The starting design is a 68-residue minibinder that lays two strands along a strand of its target and rests a helix against the neighbouring sheet. The target is LptC, a periplasmic protein of lipopolysaccharide export, from Cytophagales. Nothing here is measured: structures and outcomes alike are computed predictions.

Target sequence: MPFVLLVCCVAYIGCREDVDKSQLAFYEGPTRVGFDIVLHHSDSAIVRTKLTAEKQLEFRNGNNEFPDGIVIHFFDKDGVLSTTIRADRGFYEKRTNLYRGEGDVRVHNILKDQKLNSEELFWDPSKKKIYTEKFVTVEEPDRIIRGTGMEADEGFNDYTFTKVTGIIDNAL

Starting binder: QYFELEGRFQTIVDGKPRPIRPLPARLHAARKTDDLMEMSSIIMERFAATLDAPGLEDAGFIELTLDQ

Predicted structure:
């Protein structure tokens, strides 16, 4: 008797994970999906912000997710690319108008050749600030600074660590 | 202010995805805003509504205006 039931139930055992199919009637997934998205925001004929993502999930509450990566480019008032941000995953919360990057976050200030690495970064477009409470490394041509917590402007012209934990000078 | 959106998208209705559509569209917003995701949503929503209208199969680039 157990052997006959085992043969008949082997495929059904694999399907028992579908017992909660009634929960699928409460669809909470995205209402729109974007692919290979490029969004430009221009002011006075000058592009100021460019957002790209391979996938954009838009939810009914206005939240957005970027599960396959997010890249943001900031341009100065002359239209010159000043700063780039990339993350493995992105999130936008409509209620707060905040973006969050997660996984291998990298910020690059091009003119100063400053590179930031962290596992999490917030972007507040209303305040024009980027910040994190996580461990962060800033690499500059002549030094590497490590700490926990950091805040900067979008251009990465000014930044402040909350707690510096190490500095490595390259020369002199 | 201009917002330009490129790419492709599909709408999900009752958990069922509709066909994927191209996105080359520009939105001119008279209101001042820095809410990129709201503008992206407006572009996608209005473009989706436009695709349900007859006679728009030749639209390679759509310019929308938001006055309100």
């Amino acid at each position: 008797m157990p052997f006959v039931l085992l043969v008949c139930c082997v495929a059904y055992i694999g399907c028992r994970e579908d017992v909660d199919k009634s929960q699928l009637a409460f669809y909470e997934g995205p209402t729109r999906v974007g692919f290979d998205i490029v969004l430009h925001h221009s002011d006075s004929a000058i592009v100021r912000t460019k957002l790209t993502a391979e996938k954009q999930l838009e939810f009914r509450n206005g939240n957005n997710e970027f599960p396959d990566g997010i890249v943001i480019h900031f341009f100065d008032k002359d239209g010159v690319l000043s700063t780039t941000i990339r993350a493995d995953r992105g999130f936008y919360e409509k209620r707060t108008n905040l973006y969050r990057g997660e996984g291998d976050v990298r910020v690059h200030n091009i003119l100063k050749d400053q590179k930031l690495n962290s596992e999490e970064l917030f972007w507040d477009p209303s305040k024009k600030k980027i910040y994190t409470e996580k461990f962060v490394t800033v690499e500059e041509p002549d030094r590497i600074i490590r700490g926990t917590g950091m805040e900067a402007d979008e251009g990465f012209n000014d930044y402040t660590f909350t707690k510096v934990t190490g500095i490595i000078d390259n020369a002199l | 202010q201009y917002f330009e959106l490129e790419g492709r998208f599909q709408t999900i209705v009752d958990g069922k995805p509709r066909p994927i559509r191209p996105l080359p569209a520009r939105l001119h917003a008279a209101r001042k805003t820095d809410d990129l995701m709201e503008m992206s949503s407006i572009i996608m929503e209005r473009f989706a509504a436009t695709l349900d209208a007859p006679g728009l199969e030749d639209a390679g680039f759509i310019e929308l205006t938001l006055d309100q």

Binder Y2, E4, E6, R8, Q10 and I12 pair backbone to backbone with the target between T31 and S42. On the helix, L36 meets target H41 and W123, while M37 lies against target N64, F66, Y92 and Y99. Each step mutates the parent, the best binder so far.

Problem: What does E57D do in a binder loop?

Solution: It scores level with the parent and is not kept. Neither acid holds a steady contact with the target, so shortening the side chain appears to matter little.

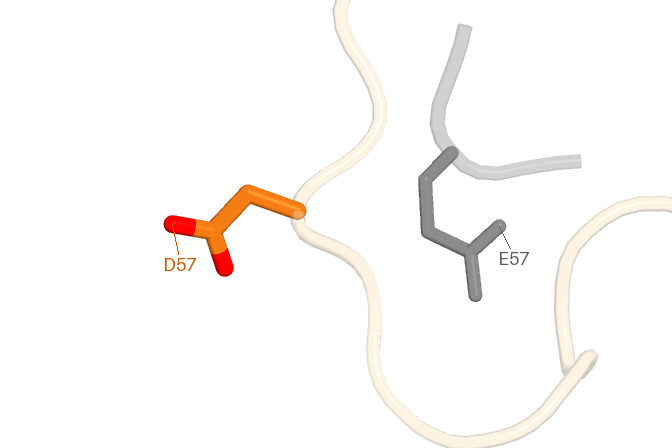
E57D, with the old binder overlaid on the new pose and no target residue near enough to draw; close-ups show old side chains in gray, new ones in orange and target residues in blue. Here and below, any dashes link polar atoms that lie close in one sampled model; the text goes by what most predictions agree on, which may be fewer bonds.

Problem: How does T11D fare on the second strand?

Solution: The design scores about the same, and the parent stays. T11 only grazes target T31 and R32, whereas the aspartate forms a salt bridge with that arginine. Binder S40 meanwhile loses its hydrogen bond to target Q56, which may offset the gain.

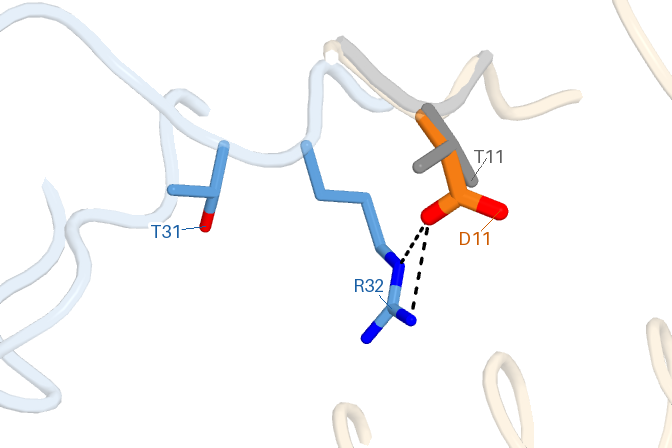
T11D beside target T31 and R32.

Problem: What follows from P54R in the helix?

Solution: This design is predicted to bind better and becomes the parent. Neither residue steadily touches the target, so contacts do not explain the gain. Proline lacks the backbone NH that helices use for hydrogen bonding, and replacing it may help the fold.

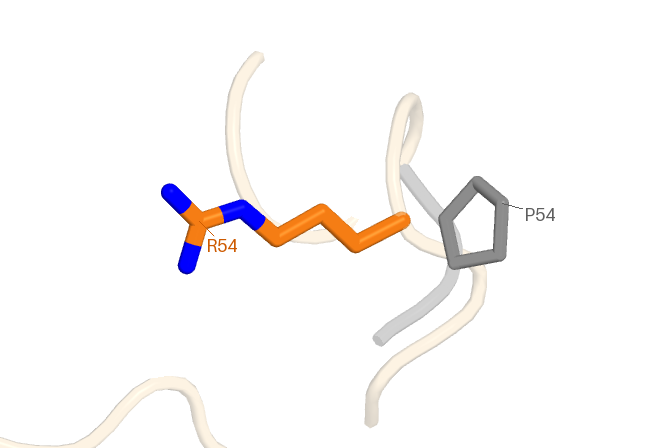
P54R, with no target residue within drawing range.

Problem: How does the helix respond to M37N?

Solution: The mutant scores below the parent and is dropped. Methionine packs against target N64, F66, Y92 and Y99. Asparagine hydrogen-bonds to N64 and still meets Y92, but gives up the other rings. This aromatic patch probably prefers a long, nonpolar side chain.

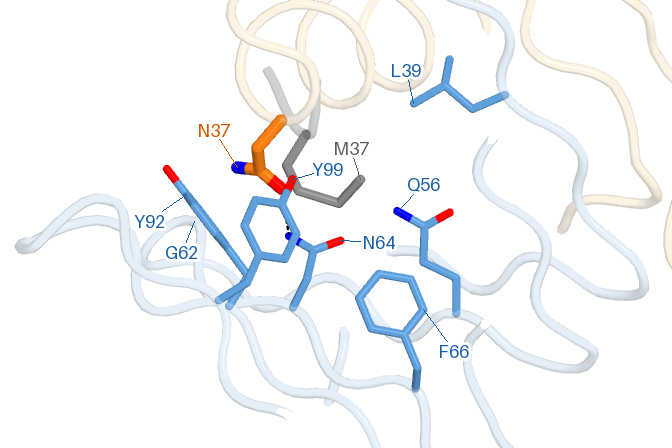
M37N among target residues including N64, F66, Y92 and Y99.

Problem: What comes of F9M/D35N?

Solution: Predicted binding hardly moves, and neither mutation is kept. Methionine lies against target R32 as phenylalanine did. Asparagine gives up the aspartate's hydrogen bond to target Y92 and salt bridge with target K94, though binder D34 gains a bridge to target K128.

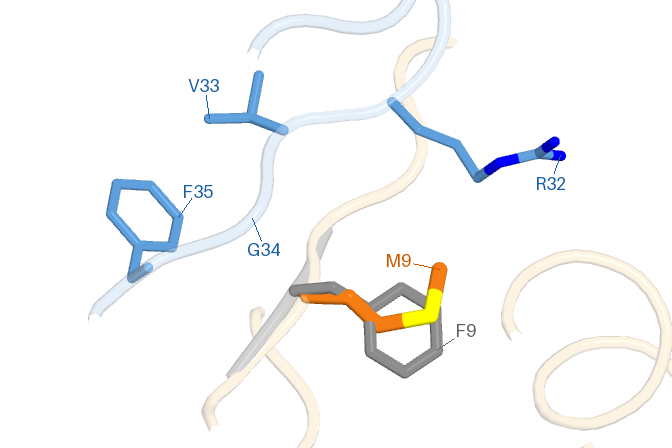
F9M near target R32, V33, G34 and F35.

Problem: What is the effect of G15A/L36Y?

Solution: The pair scores far below the parent and is discarded. Before, G15 brushes target Y27 and L36 packs against target H41; afterwards, the binder has no reliable placement. Tyrosine may crowd the site, or alanine may strain a loop that relies on glycine's flexibility, but the two cannot be separated.

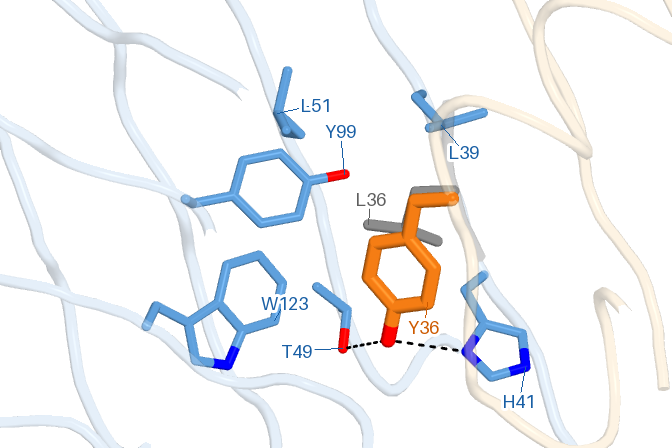
L36Y with target L39, H41, T49, L51, Y99 and W123.

Problem: How does T11D/A29V compare?

Solution: It scores above the parent, and both mutations carry forward. D11 again turns a glancing contact into a salt bridge with target R32, and binder L36 now reaches target L39. Position 29, on the third strand, has no steady target contact either way. Valine suits strands, and T11D alone was neutral, but that test preceded P54R, so the credit is uncertain.

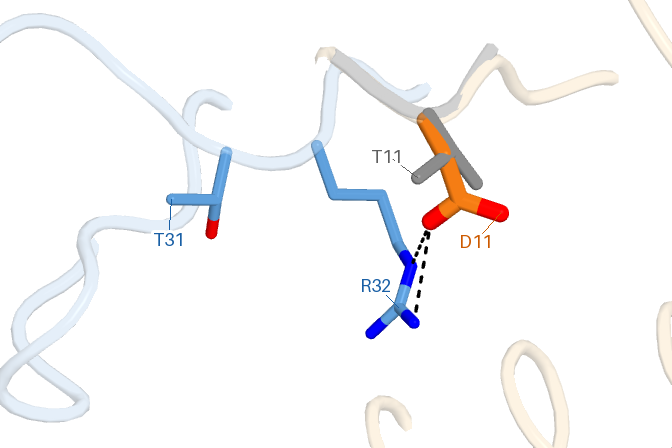
T11D next to target T31 and R32.

Problem: What happens with F3D on the first strand?

Solution: The design is predicted to bind far worse, so F3 stays. Phenylalanine packs against target H41. Aspartate keeps contact and adds a hydrogen bond, but binder Q1 loses its own bond to that histidine, and L36 lets go of target L39. A small, charged group is probably a poor substitute for the ring's broad nonpolar surface.

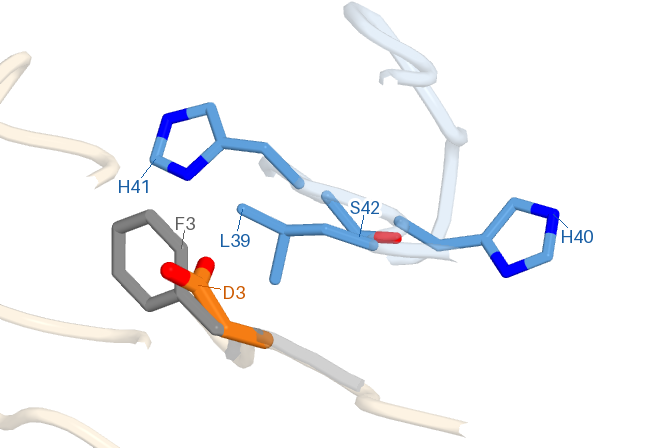
F3D facing target L39, H40, H41 and S42.

Problem: Where does D34N leave the design?

Solution: It finishes about even with the parent and is set aside. Both versions of this loop residue only skim target H41 and P125, so the charge seems dispensable. A salt bridge between binder K32 and target D43 also disappears, at no evident cost.

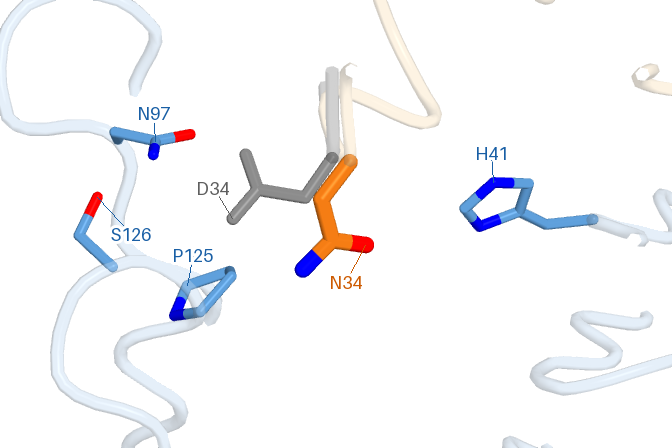
D34N near target H41, N97, P125 and S126.

Problem: What does P22K do in its loop?

Solution: The mutant is predicted to bind better and takes over as parent. Neither proline nor lysine makes a lasting target contact, and binder I20 even leaves target F35. The contacts offer no explanation, though a less constrained loop is one possibility.

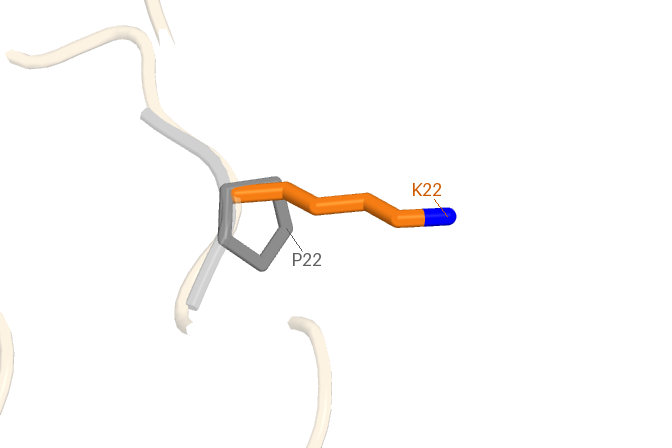
P22K, with no target residue close enough to show.

Problem: How do the strands respond to E6H/D11E?

Solution: The score is much the same, and the parent stands. H6 retains the backbone pairing with target V38, which needs no particular side chain. The longer E11 keeps the salt bridge with target R32 and also packs against it, while binder F9 loses that contact.

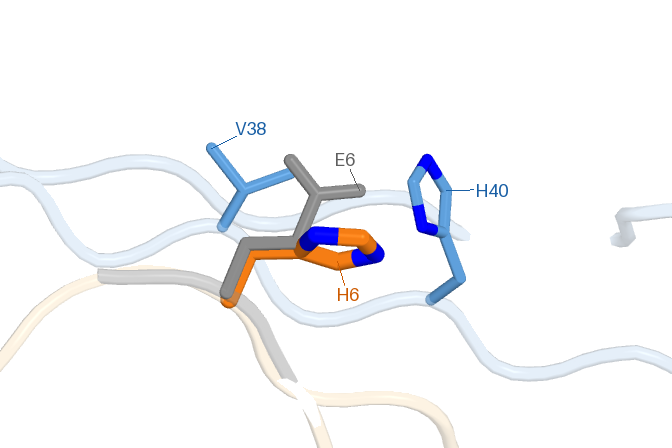
E6H beside target V38 and H40.

Problem: What results from L36V/M44Y in the helix?

Solution: The design falls far below the parent and is dropped. Leucine spans target L39, H41 and W123, but valine reaches only L39. Tyrosine rests on target R32 as methionine did, and the first strand sheds some packing. An underfilled site at position 36 is a plausible cause, although M44Y may contribute.

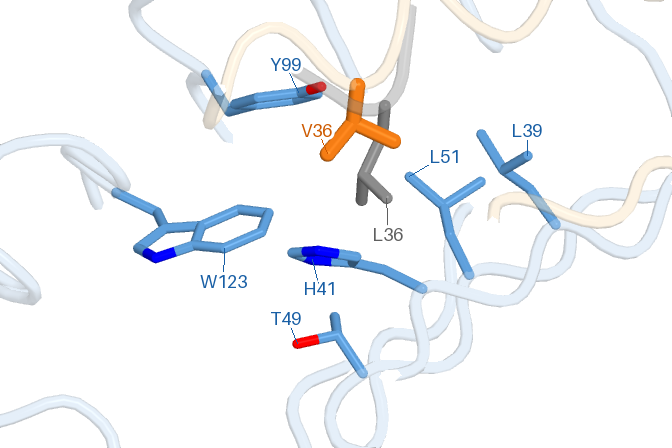
L36V with target L39, H41, T49, L51, Y99 and W123.

Problem: What difference does E6M/E45N make?

Solution: Predicted binding is essentially unchanged, and neither mutation is retained. M6 keeps the backbone pairing and adds packing against target V38 and H40. N45 hydrogen-bonds to target R32, which E45 barely reached. Binder S41 loses its bond to that arginine and I12 leaves target V33, so gains and losses may cancel.

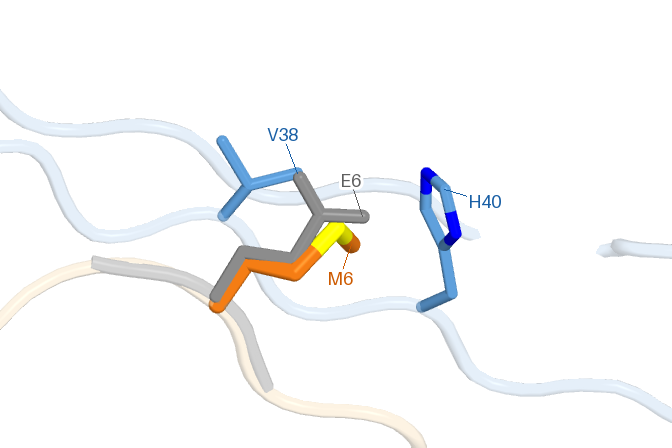
E6M alongside target V38 and H40.

Problem: How does D35N do alone?

Solution: It scores on a par with the parent, which remains. The salt bridge with target K94 goes, leaving only faint contact with target Y92 and N97. As in the earlier pairing with F9M, this bridge appears to contribute little.

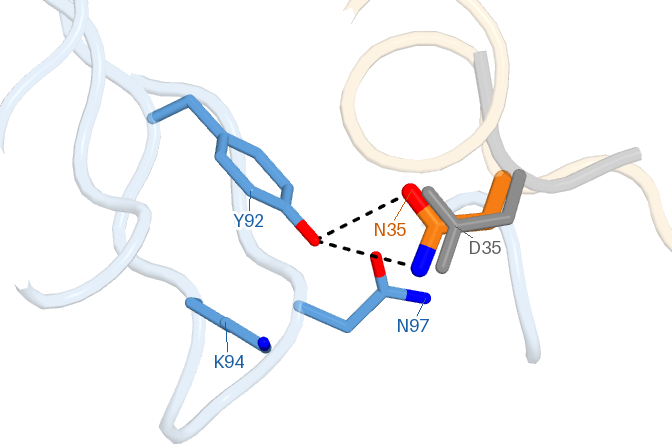
D35N near target Y92, K94 and N97.

Problem: What does S41K do on the helix?

Solution: The result is a near tie, and serine stays. It hydrogen-bonds to target R32 and E58, whereas lysine simply packs against E58. Despite the opposite charges, no salt bridge appears, and this polar spot seems to accept either residue.

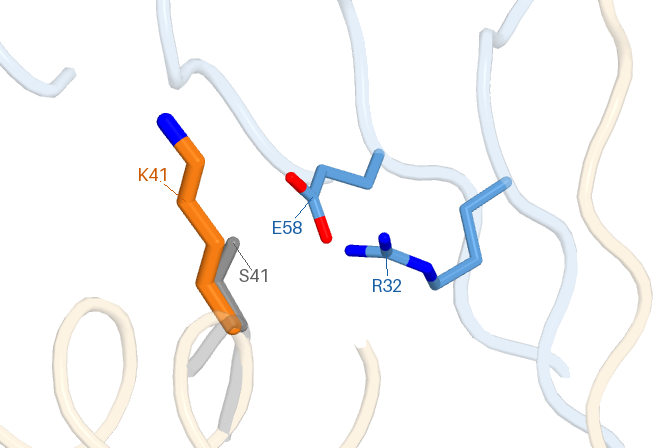
S41K with target R32 and E58.

Problem: What is the outcome of L5V/F9A?

Solution: The pair is predicted to bind worse and is not adopted. Leucine packs against target I37 and L39, which valine scarcely reaches. Alanine still touches target R32, with much less surface than phenylalanine. Lost nonpolar bulk is a likely reason, but neither mutation is tested alone.

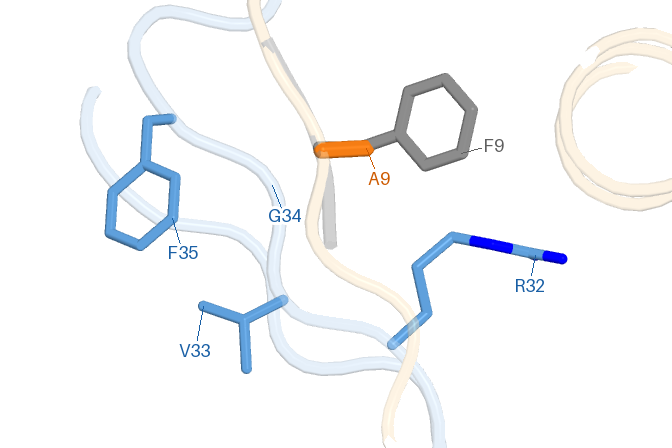
F9A near target R32, V33, G34 and F35.

The best design overall carries T11D/P22K/A29V/P54R and scores far above the start, with a confidently modelled interface.

Final binder: QYFELEGRFQDIVDGKPRPIRKLPARLHVARKTDDLMEMSSIIMERFAATLDARGLEDAGFIELTLDQ

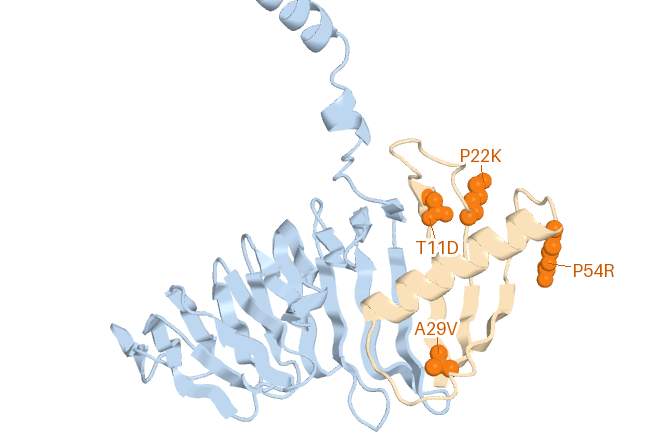
The final complex, with the target in pale blue, the binder in pale orange and side chains that differ from the start as orange spheres.

For this target, the predictions favor strand pairing along target T31 to S42, backed by nonpolar packing. The clearest preferences are binder F3 against target H41 and M37 against target F66, Y92 and Y99; small polar replacements score below them despite new hydrogen bonds. Paired mutations also suggest keeping leucine at binder positions 5 and 36 and a sizeable nonpolar residue at 9, so avoid shrinking these or enlarging 36.

Either acid at binder position 11 pairs with target R32, while positions 6, 34, 35 and 41 tolerate the replacements tried. Away from the interface, the predictions favor lysine at 22 and arginine at 54 over proline, perhaps through the binder's own fold.